A lone tryptophan sits in a loop of this target, a transcriptional regulator from Pediococcus pentosaceus, amid a largely hydrophobic binding site. Against it lies a minibinder of 63 residues folded into two helices.

Target sequence: MLFLRQLGFSVASIKQILQTNPSVTDLLLAKKIAIQTERHRLEQLEKILDDQLNIHQSSASPTLKVATPIYLQSVKRLPIDYDFGITEIMDGNWNPDFILRKLYYVITPDYYDICLVSTKPTSQKIAPGEYQLTPIKASSAESFDQQLAPYLKNQKRIIALEDRRGFLTANSNLVIHLLIQKT

Starting binder: SFYKMLRRWSAVRDAGIDFLEKFARAFNANGGEFTPEFRKQALEALDEFEETLEKLEEKFANE

This is the structural model for those sequences.
Amino acid sequence: MLFLRQLGFSVASIKQILQTNPSVTDLLLAKKIAIQTERHRLEQLEKILDDQLNIHQSSASPTLKVATPIYLQSVKRLPIDYDFGITEIMDGNWNPDFILRKLYYVITPDYYDICLVSTKPTSQKIAPGEYQLTPIKASSAESFDQQLAPYLKNQKRIIALEDRRGFLTANSNLVIHLLIQKT
Amino acid sequence: SFYKMLRRWSAVRDAGIDFLEKFARAFNANGGEFTPEFRKQALEALDEFEETLEKLEEKFANE
């Protein structure tokens, strides 16, 4: 989102734009945001319908085949034990791309990265190969850490992707999918 | 903890999506123009978003 990236997304910045005369650029970016938001909403509805259509089908755990590297751009790195404050999110470090786009997480014992897919090469990537999408479902930090610990012990670095349907809806359990390379 | 970050980030993103949907709906309902009615509706949605974030911050601080 070029407009919001240029200004940094903050409540104060949005209030200023709404309270003053908008530039032509402001109007065009608002229209683009409206289109992107509706597209995201329609995509979520389609995924819900796809889940309903698959309810009556037996399916193995999903897999992901990666033909060419998927590069990840870290947009925020935090210590693994950091208690993330909301004020830090609002004061210019977040933008609508984090809200609307699929997020990937690179997890280590010491820190994690919040990532977006990049069109250019980066130091963090999903290498070509076949991956099992292993869900982690947890309602507590202890349960989550217990499920995650064996993978971190073995790999030191795990890539995870969000499950938008379970992660962003009124689901009481937190769900992510670990990308585990198939042997 | 990563779990706390995920849960907190998810809650903030849910609030952000709610705001963006209200913003987009108001913008489109006003002909894609910064009319006084759009500005009013968008500012109201933004106030709701701020209130939600304040509640989340208070909740997380008590964890």

Every structure and outcome here is computed by comparing predicted complexes, and none is measured. Each mutant is made from the incumbent, the best binder so far, and its replacements carry forward only if it improves on that design.

## Positions 7 and 14

Binder Arg7 grazes target Leu174, and binder Asp14 grazes target Phe167. Do alanine in place of Arg7 and glutamine in place of Asp14 enhance predicted affinity? No, it is comparable. Both new side chains only skim the target, which probably explains the indifference.

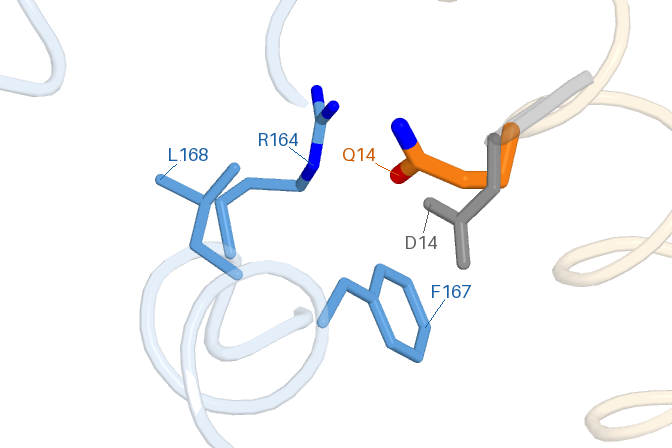
Glutamine (orange) in place of Asp14 (gray), with target Arg164, Phe167 and Leu168 (blue). Here and below, any dashes link polar atoms that lie close in one sampled model; a bond that most other predictions lack is treated as absent in the text.

## Positions 13 and 49

This mutant has glutamate in place of Arg13, which bonds to target Glu162 and nearby backbone, and tryptophan in place of Phe49, which touches target Met90 and Trp94. How does it compare? It is predicted to bind comparably. Glu13 pairs with target Arg164, perhaps offsetting the lost bonds, while Trp49 meets target Val11 and Trp94.

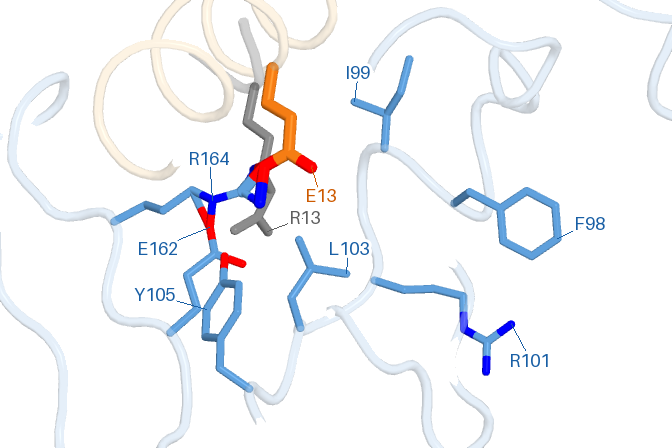
Glutamate in place of Arg13, with target Glu162 and Arg164.

## Positions 5 and 6

Binder Met5 and Leu6 nestle among aromatics, including target Tyr105. What do phenylalanine in place of Met5 and glutamine in place of Leu6 do to predicted affinity? They leave it about level. Phe5 keeps the same partners, and Gln6 hydrogen bonds to target Tyr105, possibly compensating for reduced packing.

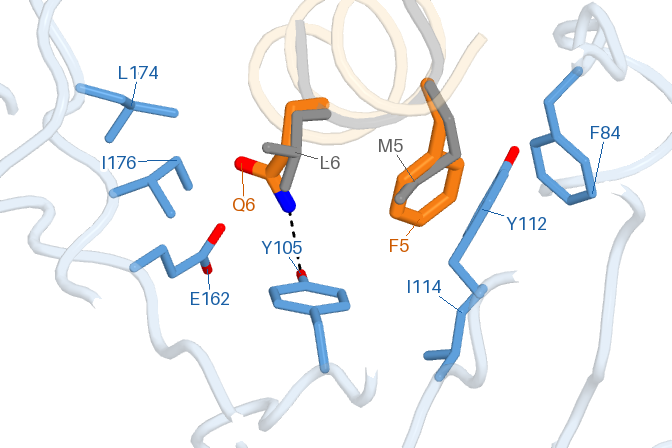
Phenylalanine and glutamine in place of Met5 and Leu6, with target Tyr105 and Tyr112.

## Positions 14 and 17

Binder Asp14 skims target Phe167, while binder Ile17 touches target His40 and Ile99. Do asparagine in place of Asp14 and leucine in place of Ile17 enhance modelled affinity? No, it is similar. Asn14 engages target Arg164 and Phe167, but Leu17 loses target Ile99, so the effects may cancel.

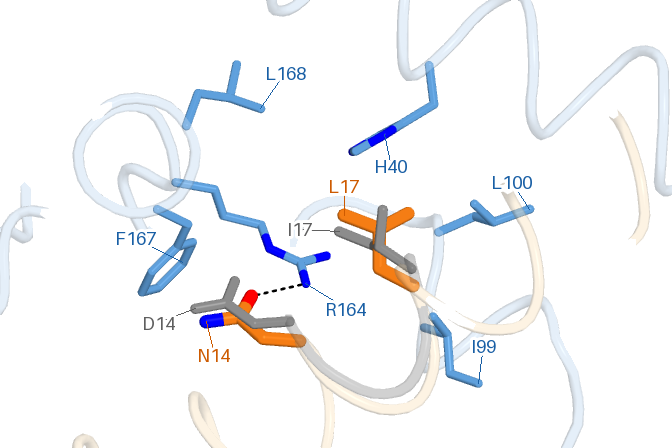
Asparagine and leucine in place of Asp14 and Ile17, with target His40 and Arg164.

## Positions 39 and 43

Binder Arg39 bonds to the backbone of target Leu18 and Thr20, and binder Leu43 covers target Lys15, Leu18 and Gln19. With threonine in place of Arg39 and isoleucine in place of Leu43, how does predicted binding compare? It is much the same. Thr39 holds target Leu18 and Ile43 retains target Gln19, suggesting the other contacts are dispensable.

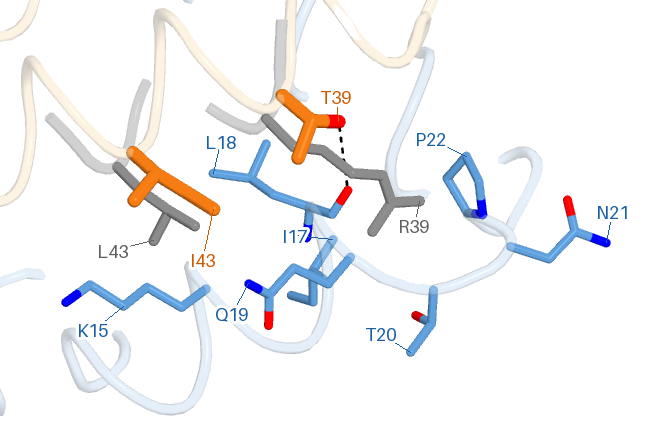
Threonine and isoleucine in place of Arg39 and Leu43, with target Leu18 and Gln19.

## Positions 13 and 38

Binder Arg13 bonds to the backbone of target Phe98, Ile99 and Arg101, and binder Phe38 touches target Leu18. What do proline in place of Arg13 and leucine in place of Phe38 do to predicted affinity? They reduce it. Both positions largely lose contact, and proline may also strain the helix, though the effects cannot be separated.

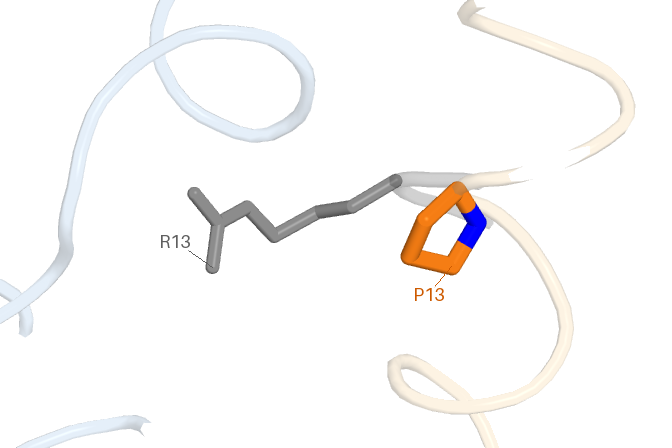
Proline in place of Arg13, with the old binder overlaid on the new pose.

## Positions 9 and 14

Binder Trp9 lies against a hydrophobic cluster including target Ile89, Phe98 and Leu103, while binder Asp14 brushes target Phe167. Do valine in place of Trp9 and leucine in place of Asp14 enhance predicted affinity? Yes, and this mutant becomes the incumbent. Val9 touches only target Ile89, but Leu14 settles onto target Phe167. That ring may prefer a nonpolar neighbor, although either replacement could be responsible.

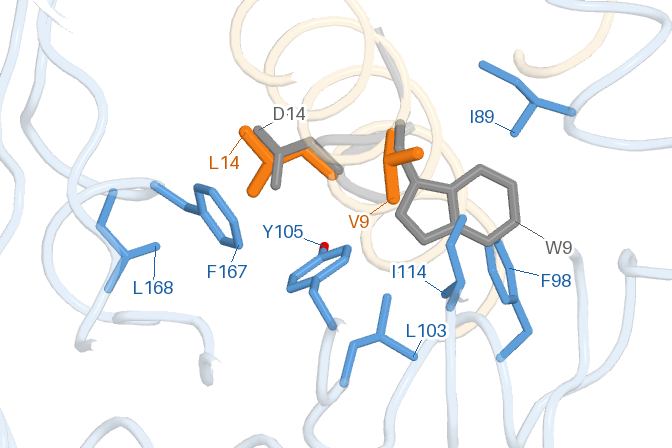
Valine and leucine in place of Trp9 and Asp14, with target Ile89 and Phe167.

## Positions 5 and 10

Binder Met5 contacts target Tyr105, Tyr112 and Ile114, and binder Ser10 meets target Phe167. With glutamine in place of Met5 and asparagine in place of Ser10, how does the mutant fare? Its computed binding is comparable. Asn10 keeps serine's partner, while Gln5 bonds to the backbone of target Tyr82 and Phe84, apparently an even trade.

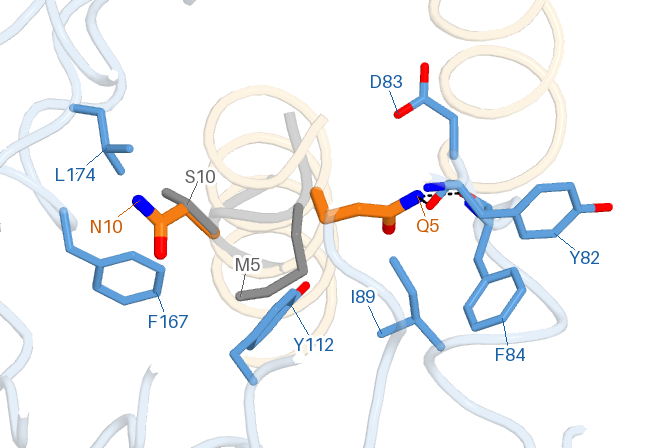
Glutamine and asparagine in place of Met5 and Ser10, with target Tyr82, Phe84 and Phe167.

## Positions 2 and 20

Binder Phe2 sits among target Tyr105, Tyr112 and Phe144, and binder Leu20 against target Ile99 and Leu100. What do aspartate in place of Phe2 and proline in place of Leu20 do to predicted affinity? They reduce it sharply. The binder cannot be placed reliably, so a buried charge and a broken helix are only plausible explanations.

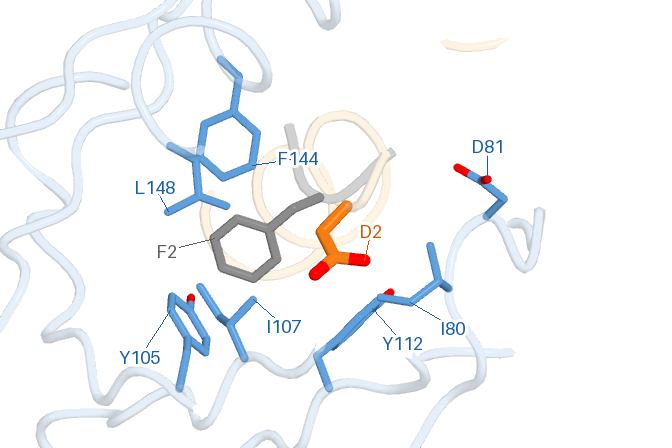
Aspartate in place of Phe2, with target Tyr105, Tyr112 and Phe144.

## Positions 9 and 10

Binder Val9 and Ser10 touch target Ile89 and Phe167, respectively. Do leucine in place of Val9 and asparagine in place of Ser10 enhance modelled affinity? Yes, and both carry forward. Asn10 keeps serine's partner, while Leu9 adds target Phe98 and Leu103. Leucine may fill the hollow better than valine without tryptophan's bulk, though its effect is not isolated.

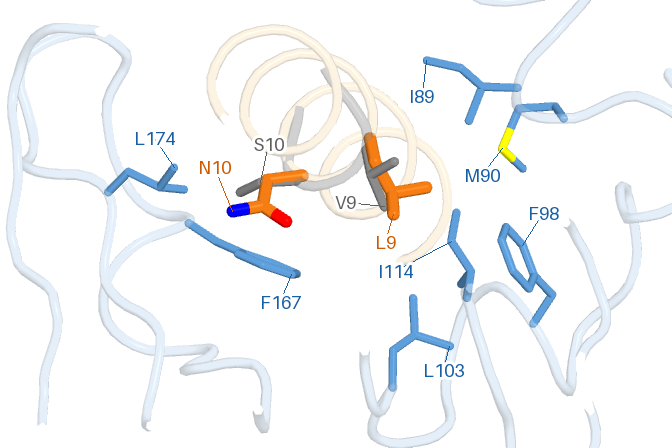
Leucine and asparagine in place of Val9 and Ser10, with target Phe98, Leu103 and Phe167.

## Position 13

Binder Arg13 still bonds to the target's backbone and Glu162. With tyrosine in place of Arg13, how does the mutant compare? It is predicted to bind worse. Tyr13 hydrogen bonds to target His40 but forfeits the backbone bonds and, unlike glutamate, offers no substitute salt bridge, which may explain the difference.

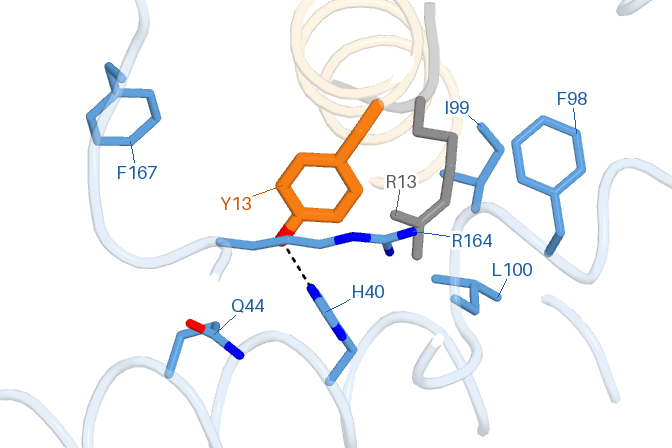
Tyrosine in place of Arg13, with target His40, Ile99 and Arg164.

## Positions 3 and 14

Binder Tyr3 lies on target Phe144 and bonds to the backbone of target Ser139 and Ser140, while binder Leu14 covers target Phe167 and Leu168. What do tryptophan in place of Tyr3 and aspartate in place of Leu14 do to expected affinity? They lower it. Trp3 bonds to target Ala138 instead, and Asp14 pairs with target Arg164 but loses target Leu168. The new bonds apparently fail to repay the losses.

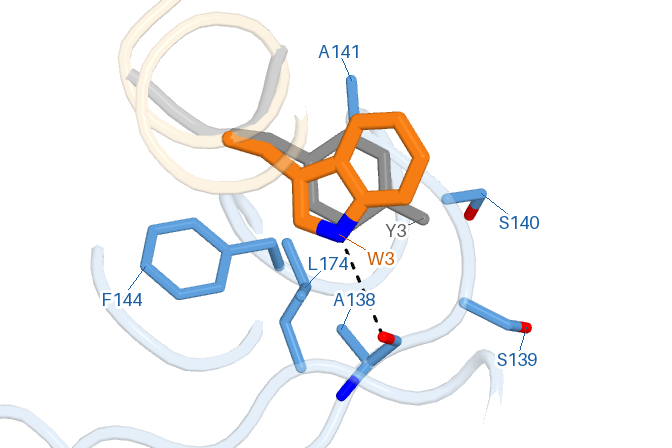
Tryptophan in place of Tyr3, with target Ala138, Ser139 and Phe144.

## Positions 3 and 20

This mutant has valine in place of Tyr3, which bonds to target backbone, and threonine in place of Leu20, which covers target Pro96, Ile99 and Leu100. Is predicted affinity enhanced? No, it is greatly diminished. Val3 packs without hydrogen bonding, and Thr20 scarcely reaches the target. Either loss could contribute.

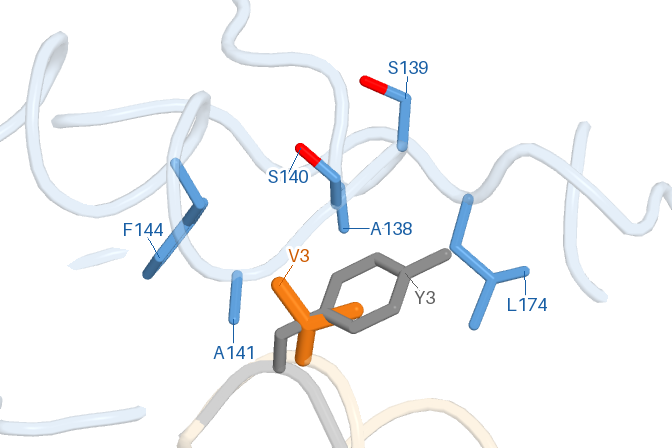
Valine in place of Tyr3, with target Ala141 and Phe144.

## Position 20

How does the binder compare with only glutamine in place of Leu20, over that same hydrophobic patch? It is predicted to bind far worse. Gln20 still reaches target Ile99 and Leu100 but loses target Pro96. Burying a polar amide against nonpolar side chains is the likely cost.

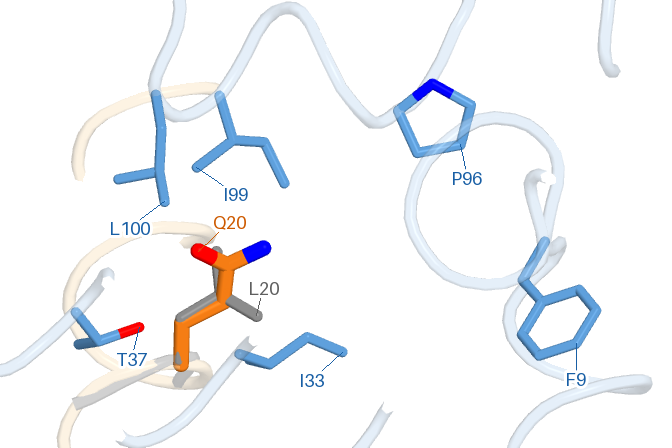
Glutamine in place of Leu20, with target Pro96, Ile99 and Leu100.

## Position 46

Binder Leu46 leans on target Lys15. What does glutamate in place of Leu46 do to computed affinity? It reduces it. Glu46 gains a salt bridge to that lysine, but this may not repay the cost of drawing a charge out of water.

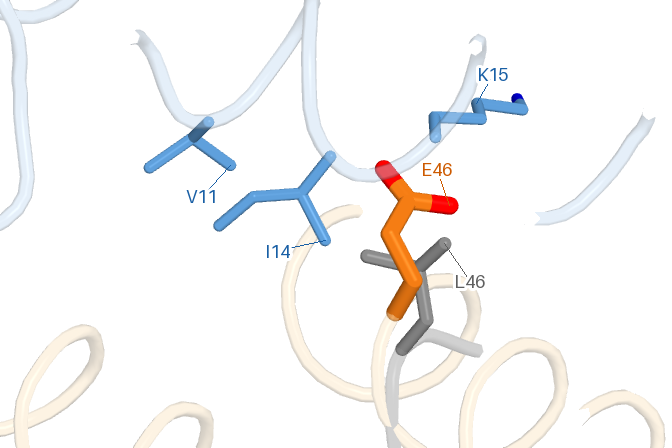
Glutamate in place of Leu46, with target Val11, Ile14 and Lys15.

## Positions 43 and 59

Binder Leu43 touches target Leu18 and Gln19, and binder Lys59 just reaches target Ala170. Do phenylalanine in place of Leu43 and arginine in place of Lys59 enhance predicted affinity? No, it is comparable. Phe43 adds target Lys15 and Arg59 finds no lasting partner, so both positions seem peripheral.

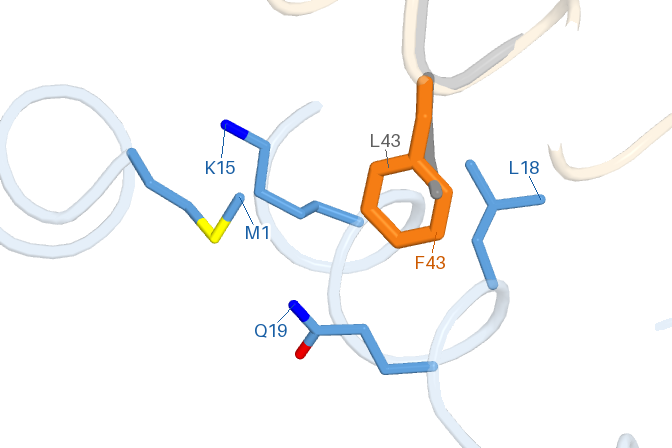
Phenylalanine in place of Leu43, with target Lys15, Leu18 and Gln19.

## Positions 2 and 4

Binder Phe2 occupies the target's aromatic pocket, and binder Lys4 grazes target Asp83. With tryptophan in place of Phe2 and alanine in place of Lys4, how does modelled binding compare? It is worse. Trp2 keeps the packing partners but lacks a backbone bond to target Tyr112, and Ala4 loses contact. Other mutants shed that bond harmlessly, so the contacts leave this unexplained.

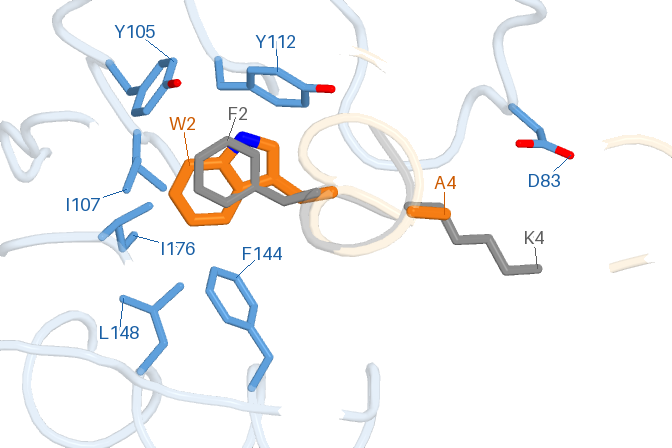
Tryptophan and alanine in place of Phe2 and Lys4, with target Asp83 and Tyr112.

## Position 3

Binder Tyr3 spreads over target Ala138 through Ala141, Phe144 and Leu174. What does serine in place of Tyr3 do to predicted affinity? It raises it, giving a new incumbent. Ser3 hydrogen bonds to target Asp145 and the backbone of target Ala141. Binder Ser1 also reaches that aspartate, and binder Phe2 gains target Leu148 and Ile176, suggesting that a small polar residue lets the helix tip seat better.

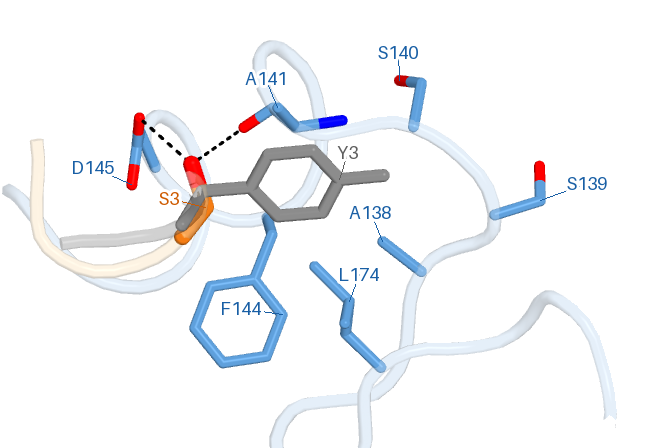
Serine in place of Tyr3, with target Ala141, Phe144 and Asp145.

## What the target wants

The best design has serine in place of Tyr3, leucine in place of Trp9, asparagine in place of Ser10 and leucine in place of Asp14. It is predicted to bind far better than the start, with a confidently modelled interface.

Final binder: SFSKMLRRLNAVRLAGIDFLEKFARAFNANGGEFTPEFRKQALEALDEFEETLEKLEEKFANE

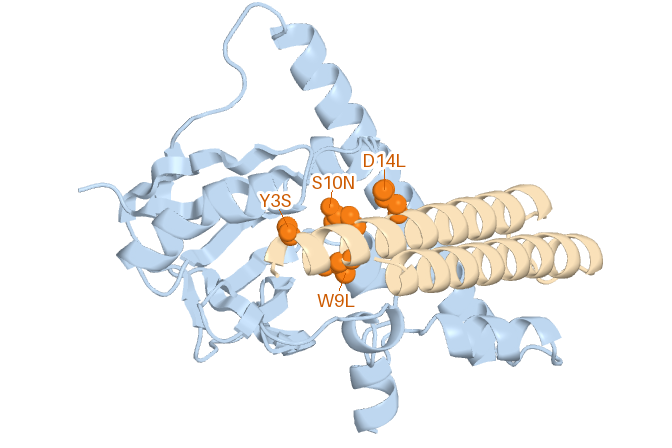
The final complex, with the target pale blue, the binder pale orange and changed side chains as orange spheres.

The predictions favor hydrophobic anchors along the binder's first helix. Leu20, against target Pro96, Ile99 and Leu100, has the clearest support. Paired replacements also point to Phe2 in the aromatic pocket, a medium-sized Leu9 beside target Phe98, and Leu14 over target Phe167.

Polar residues are favored where they have well-placed partners, as binder Ser3 does in target Asp145, and binder Arg13 in target Glu162 and nearby backbone. Binder positions 5, 39 and 43 appear tolerant. The predictions argue against polar residues at binder position 20, tyrosine at 13, glutamate at 46, and probably proline within the first helix.